Mutations in a minibinder against the RNA polymerase omega subunit

The starting design was an 88-residue minibinder modelled with its first and third helices against the omega subunit of DNA-directed RNA polymerase from Bacilli. Nothing was measured: all structures and outcomes here were computed.

Target sequence: MILYPSVDDLLERVDSRYSLIMLASKRAHQLDEGQPELLDKYTSQKNVGKALEEVVAGDVIIDPNEKDL

Starting binder sequence: MSMREFVDIMLEALEDIIDALEDVGMSDNKLQEYENEYQAMVKEKEKAESRKDIIALIDKLFDIILSAIVAFLALVAKKRAEKALAHQ

On binder helix 1, Phe6 lay against target Tyr18 and Met22, Asp16 and Ile17 met target Val48, and Ala20, Asp23 and Val24 faced the target loop from Thr43 to Lys46. On helix 3, Phe62, Ile65 and Ile69 covered the surface around target Tyr18, Leu20 and Ile21, while Asp63 paired with target Arg17. Further along, binder Phe72, Val76 and Arg80 gathered around target Glu53. Each mutant was compared with its parent, the best design at that point.

1. The prediction for Asp23Glu with Val24Phe was that binding went sharply down. Binder Asp23 had hydrogen-bonded to target Ser44 and the backbone of Gln45, while Val24 rested against target Thr43 and Ser44. The mutant could not be placed reliably. Larger side chains may have crowded this loop, although the two effects were not separated.

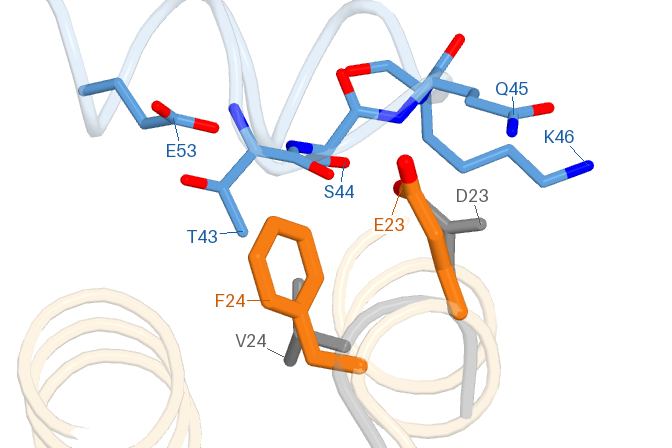
Asp23Glu and Val24Phe laid onto the parent's pose by target Thr43 to Lys46 and Glu53, with old side chains gray, new ones orange and target residues blue. Only one of the repeated predictions is pictured each time, with dashes for its possible hydrogen bonds; some don't hold up in repeat predictions, and the text doesn't count them.

2. The Phe72His mutant was compared with the parent, and its predicted binding was worse. Binder Phe72 had nestled among target Ser44, Gly49, Leu52 and Glu53, but histidine gave no dependable pose. Glycine leaves room on a helix surface for a broad ring, and the smaller, more polar histidine probably filled that space less well.

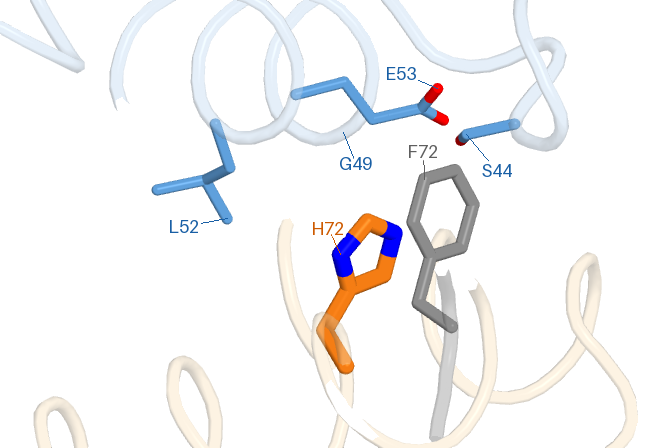
Phe72His beside target Ser44, Gly49, Leu52 and Glu53.

3. Once Ile17Met and Ile69Val were introduced, the design became a weaker binder in the model. Binder Ile17 had touched target Val48, and Ile69 had touched target Leu20 and Leu52. The mutant's placement was uncertain. Either the flexible methionine or the shorter valine could have loosened this hydrophobic patch.

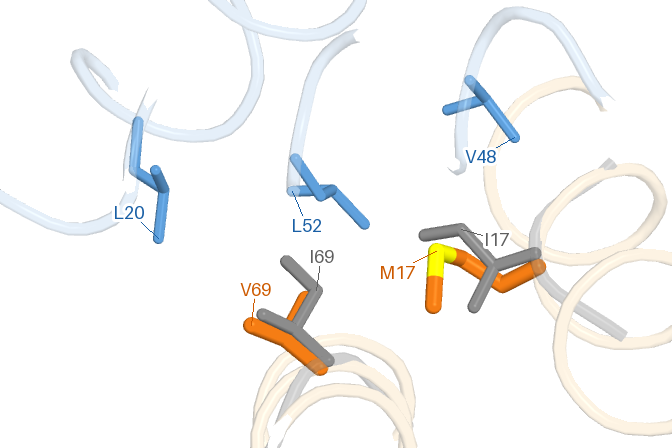
Ile17Met and Ile69Val laid onto the parent's pose, with target Leu20, Val48 and Leu52.

4. Val76Arg was predicted to be a setback. Binder Val76 had fitted against target Thr43 and Glu53, and no trustworthy arrangement emerged with arginine. Although arginine can pair with glutamate, binder Arg80 already did so here. A bulky cation near binder Lys79 and Arg80 may have brought only crowding and repulsion.

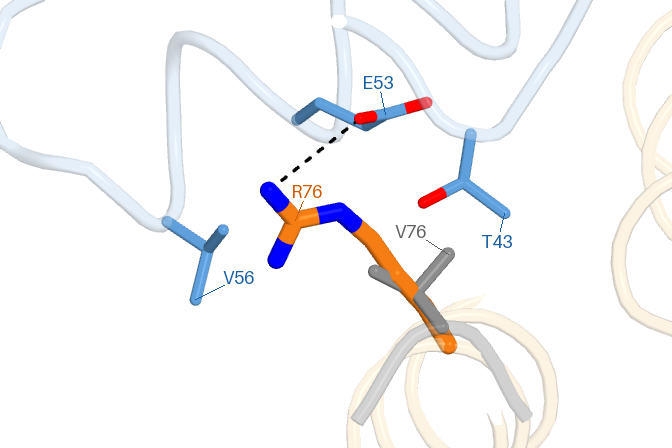
Val76Arg with target Thr43, Glu53 and Val56.

5. With Arg80Tyr in the sequence, computed affinity was lower. Binder Arg80 had made a hydrogen bond to target Thr43 and a salt bridge with target Glu53. Tyrosine's contacts could not be assigned, but a rigid, neutral ring was plausibly a poorer neighbour for the glutamate than a flexible, positive side chain.

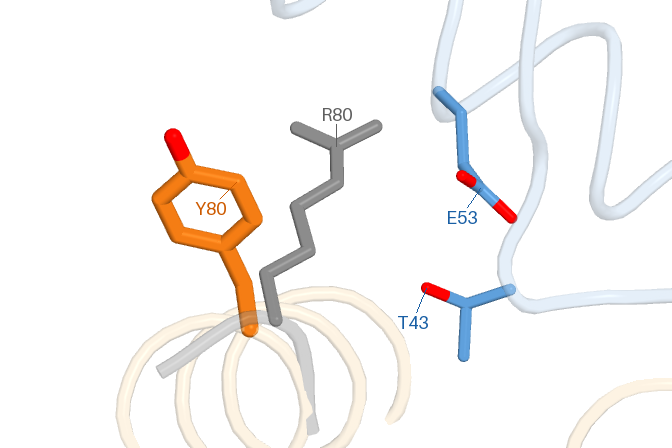
Arg80Tyr with target Thr43 and Glu53.

6. Taken alone, Ile17Val was expected to bind less tightly than the parent. Binder Ile17 had leaned on target Val48, and the mutant had no well-defined pose. Valine keeps the branching but has one carbon fewer, so it may have fallen short of this surface.

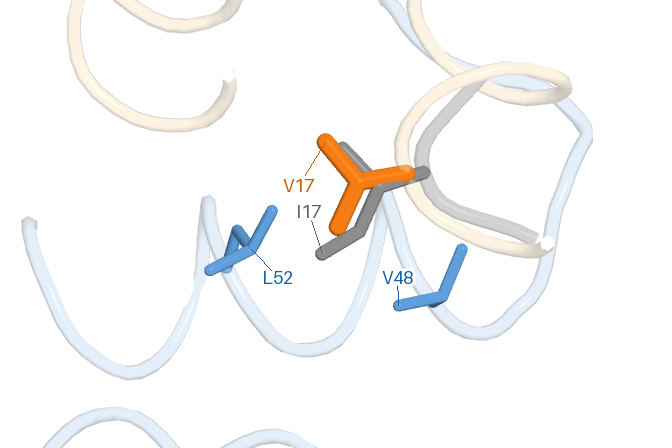
Ile17Val near target Val48 and Leu52.

7. For Phe62Gln with Val76Leu, the computed call was that binding went down. Binder Phe62 had spanned target Leu11, Arg17, Tyr18 and Ile21, and Val76 had met target Thr43 and Glu53. The new geometry was unresolved. A polar amide on a largely hydrophobic patch, extra bulk at position 76, or both could have been responsible.

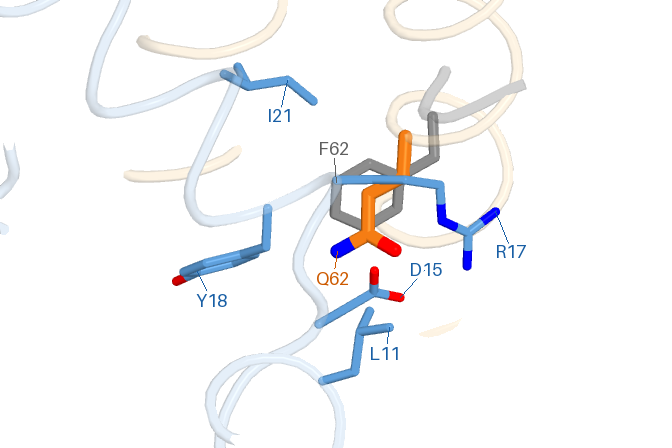
Phe62Gln with target Leu11, Asp15, Arg17, Tyr18 and Ile21.

8. Set against the parent, Leu66Ile was judged far better in predicted binding. Binder Leu66 had only grazed target Arg17, whereas isoleucine settled against it. Binder Met1 also gained contacts with target Tyr18 and Met22. Branching nearer the backbone may have suited the arginine's aliphatic stem, though that modest change hardly explained so large a gain. This mutant became the parent.

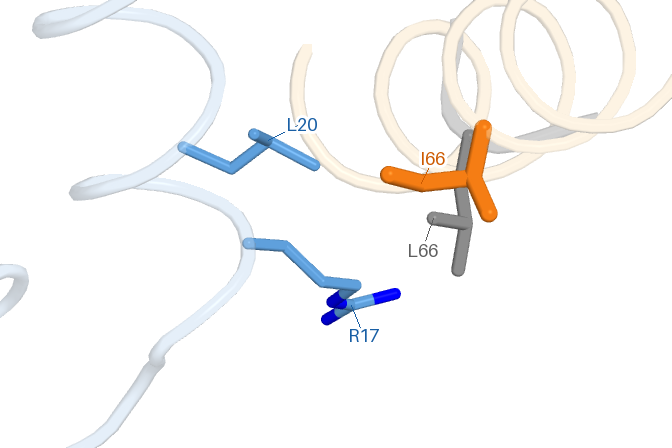
Leu66Ile beside target Arg17 and Leu20.

9. Once Phe62Ala was introduced, the design was modelled as a tighter binder. Alanine kept the ring's contacts with target Arg17 and Tyr18 but gave up Ile21. Binder Ile58 now reached target Tyr18 and binder Asp59 formed a salt bridge with target Arg17, while binder Met1 left target Asp8 and Tyr18. Removing the ring perhaps let its neighbours approach the target. The mutation was carried forward.

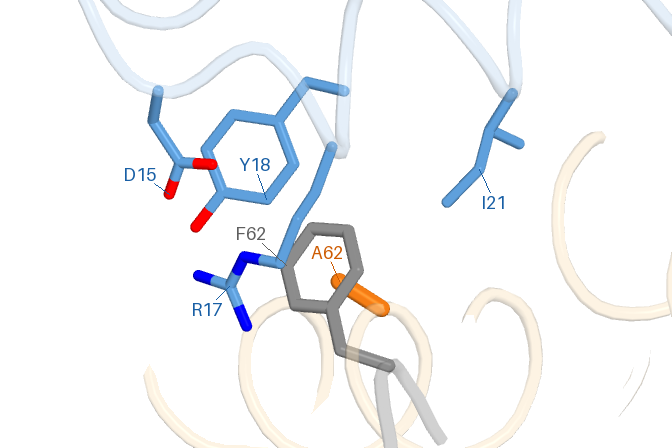
Phe62Ala with target Asp15, Arg17, Tyr18 and Ile21.

10. Ala13Thr with Asp16Asn was predicted to be an improvement. Binder Ala13 had made no consistent contact, and threonine brushed target Ile21 and Ser25. Binder position 16 stayed against target Val48, and binder Val70 gained contact with target Val7. Removing a charge beside a hydrophobic residue may have helped, as may threonine's added bulk, but neither was tested alone. Both entered the parent.

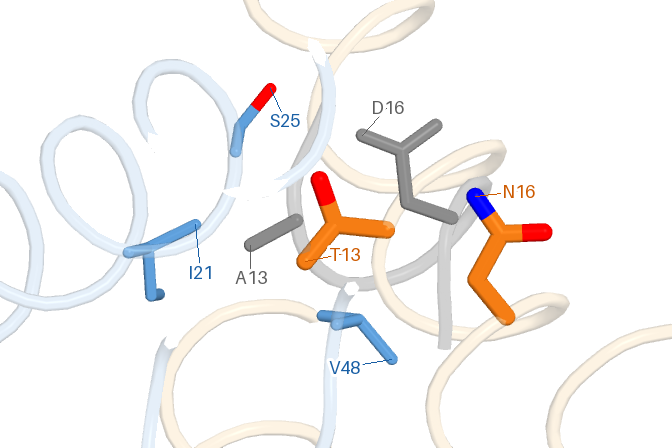
Ala13Thr and Asp16Asn with target Ile21, Ser25 and Val48.

11. With Phe6Arg in the sequence, predicted affinity was essentially unchanged. Binder Phe6 had lain against target Tyr18 and Met22. Arginine left Met22, hydrogen-bonded to Tyr18 and formed salt bridges with target Asp8 and Glu12, while nearby packing shifted. The cost of stripping water from these charges may have cancelled the benefit of pairing them. The parent kept Phe6.

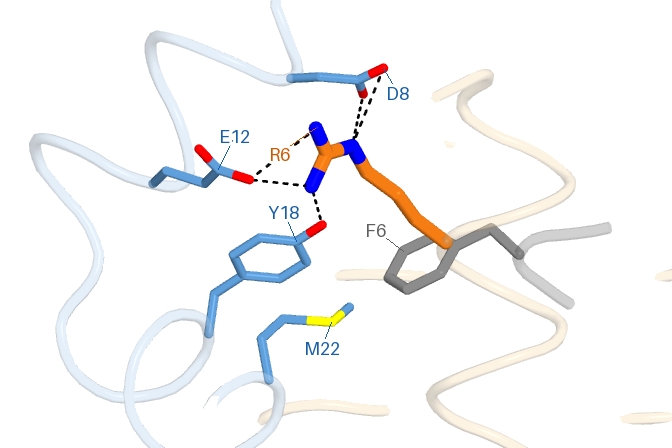
Phe6Arg with target Asp8, Glu12, Tyr18 and Met22.

12. Val70Ile was likely a wash, according to the model. Binder Val70 had touched target Val7, whereas isoleucine found no lasting partner. That contact therefore seemed to contribute little, and the mutation was not retained.

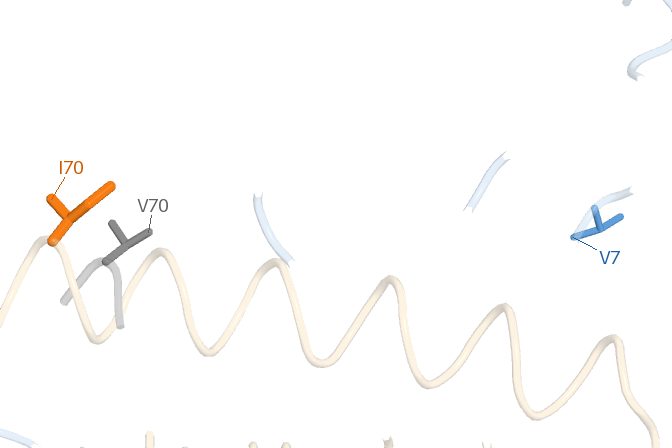
Val70Ile near target Val7.

13. On its own, Met1Arg was expected to bind less tightly than the parent. Binder Met1, in the terminal loop, had rested on target Met22, but arginine only skimmed target Asp68. Binder Val70 also lost target Val7. Since that contact had seemed dispensable, losing methionine's hydrophobic packing was the likelier cause.

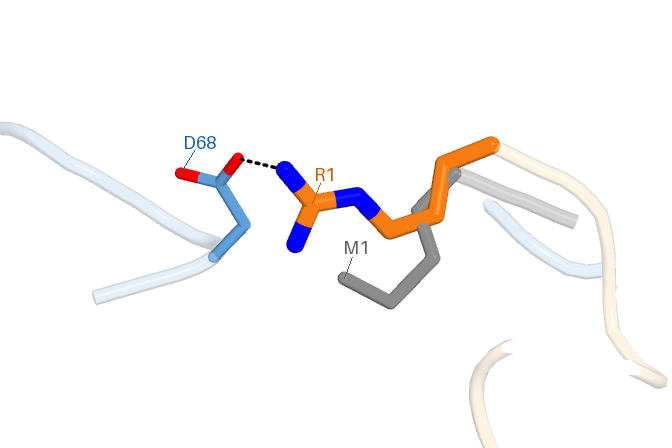
Met1Arg and target Asp68, with the parent laid onto the mutant's pose.

14. The call for Val70Leu was that predicted binding stayed flat. Like isoleucine, leucine did not hold the contact with target Val7. This binder position appeared indifferent among the aliphatic residues tried, and valine stayed.

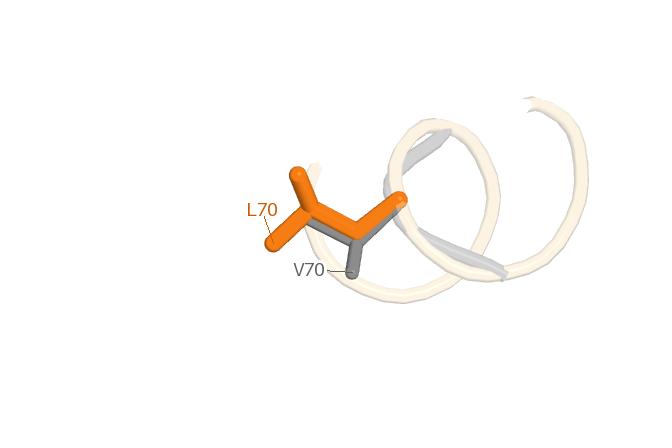
Val70Leu with the parent laid onto the mutant's pose and no target residue near enough to draw.

15. The Met10Ile mutant was weighed against the parent, and its modelled binding was worse. Binder Met10, on helix 1, had pressed against target Ile21, which isoleucine scarcely reached. Methionine's longer, unbranched chain was probably better able to cross the gap.

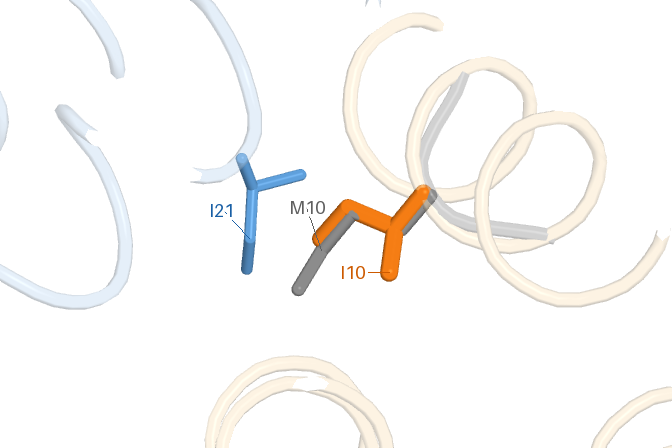
Met10Ile and target Ile21, with the parent laid onto the mutant's pose.

16. Once Ile17Trp was introduced, the design became a far weaker binder in the prediction. Tryptophan kept the contact with target Val48 and added target Ala24 and Leu52. However, binder Glu12 lost its hydrogen bond to target His29, and binder Ala20 parted from target Lys46. The large ring may have wedged helix 1 away on both sides. With valine also worse, position 17 appeared to have a narrow size preference.

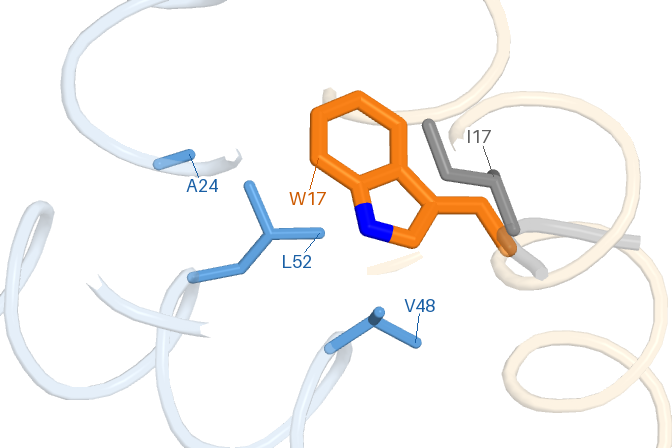
Ile17Trp among target Ala24, Val48 and Leu52.

17. Asn16Val with Ile65Asp was computed to be a setback. Binder position 16 still met target Val48, position 65 still met target Ile21, and binder Ile66 and Leu73 even gained contacts. Placing a carboxylate against the hydrophobic Ile21 was a plausible penalty, but valine, which favors helices only weakly, could also have contributed.

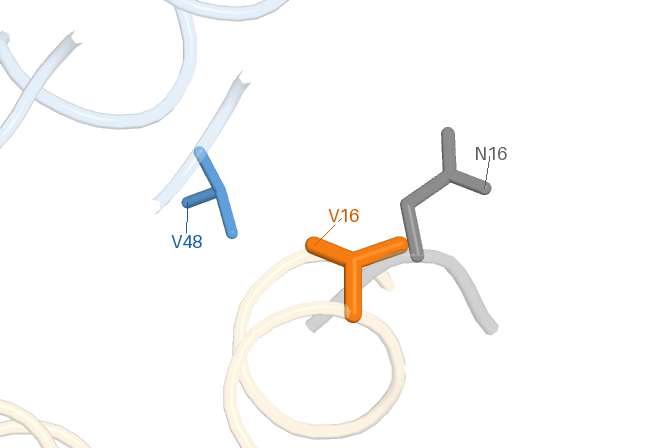
Asn16Val beside target Val48.

18. With Arg80Lys in the sequence, expected affinity was about the same. Lysine made only glancing contact with target Thr43 and Glu53, in place of arginine's hydrogen bond and salt bridge, and binder Val76 gained contact with Glu53. Given the loss with tyrosine in an earlier parent, a nearby positive charge may have mattered more than exact bonding geometry. The parent kept Arg80.

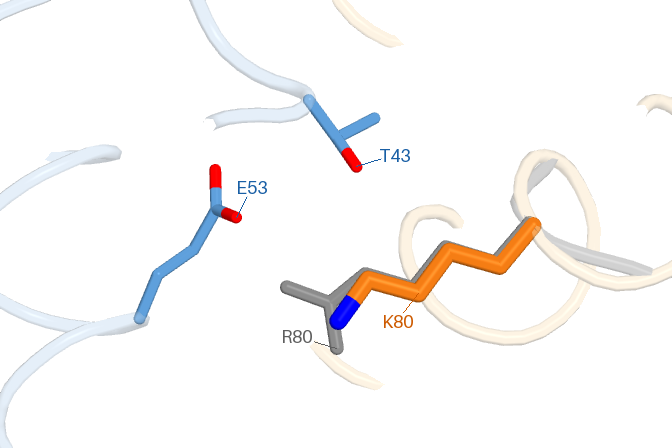
Arg80Lys and target Thr43 and Glu53, with the parent laid onto the mutant's pose.

The best design was mutant 10, carrying Ala13Thr, Asp16Asn, Phe62Ala and Leu66Ile. Its predicted binding was far better than that of the start, and its interface was modelled with confidence.

Final binder sequence: MSMREFVDIMLETLENIIDALEDVGMSDNKLQEYENEYQAMVKEKEKAESRKDIIALIDKLADIIISAIVAFLALVAKKRAEKALAHQ

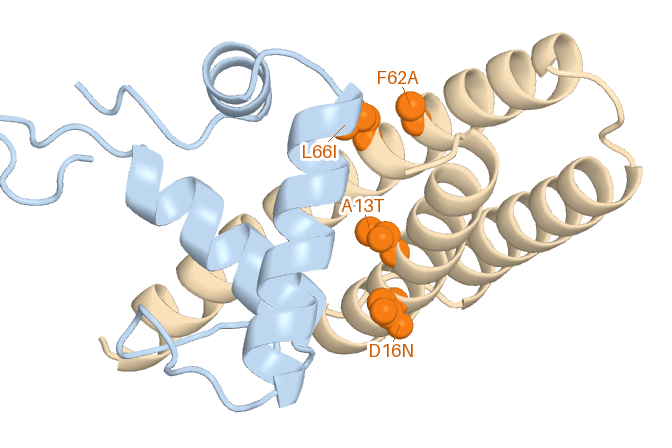
The final complex, with the target pale blue, the binder pale orange and side chains that differ from the start as orange spheres.

The predictions favored closely sized hydrophobic side chains at the centre of the interface: binder Met10 on target Ile21, Ile17 on target Val48, and Phe72 over target Gly49 and Leu52. Binder Met1 added packing on target Met22. Binder Ile65 and Ile69 extended the hydrophobic surface, and Asp23 and Val24 fitted the loop around target Ser44, though these were changed only in double mutants.

Around target Arg17 and Tyr18, the model preferred isoleucine at binder position 66 and a small residue at 62, with Asp59 and Asp63 supplying salt bridges. It also favored binder Thr13 and Asn16 as a pair. Near target Thr43 and Glu53, it favored a compact Val76 and a positive residue at 80, whereas binder positions 6 and 70 tolerated the substitutions tried.

The predictions argued against shrinking or greatly enlarging binder residue 17, adding bulk against the target loop, and putting polar groups on the central hydrophobic patch. Additional contacts alone did not reliably improve predicted binding.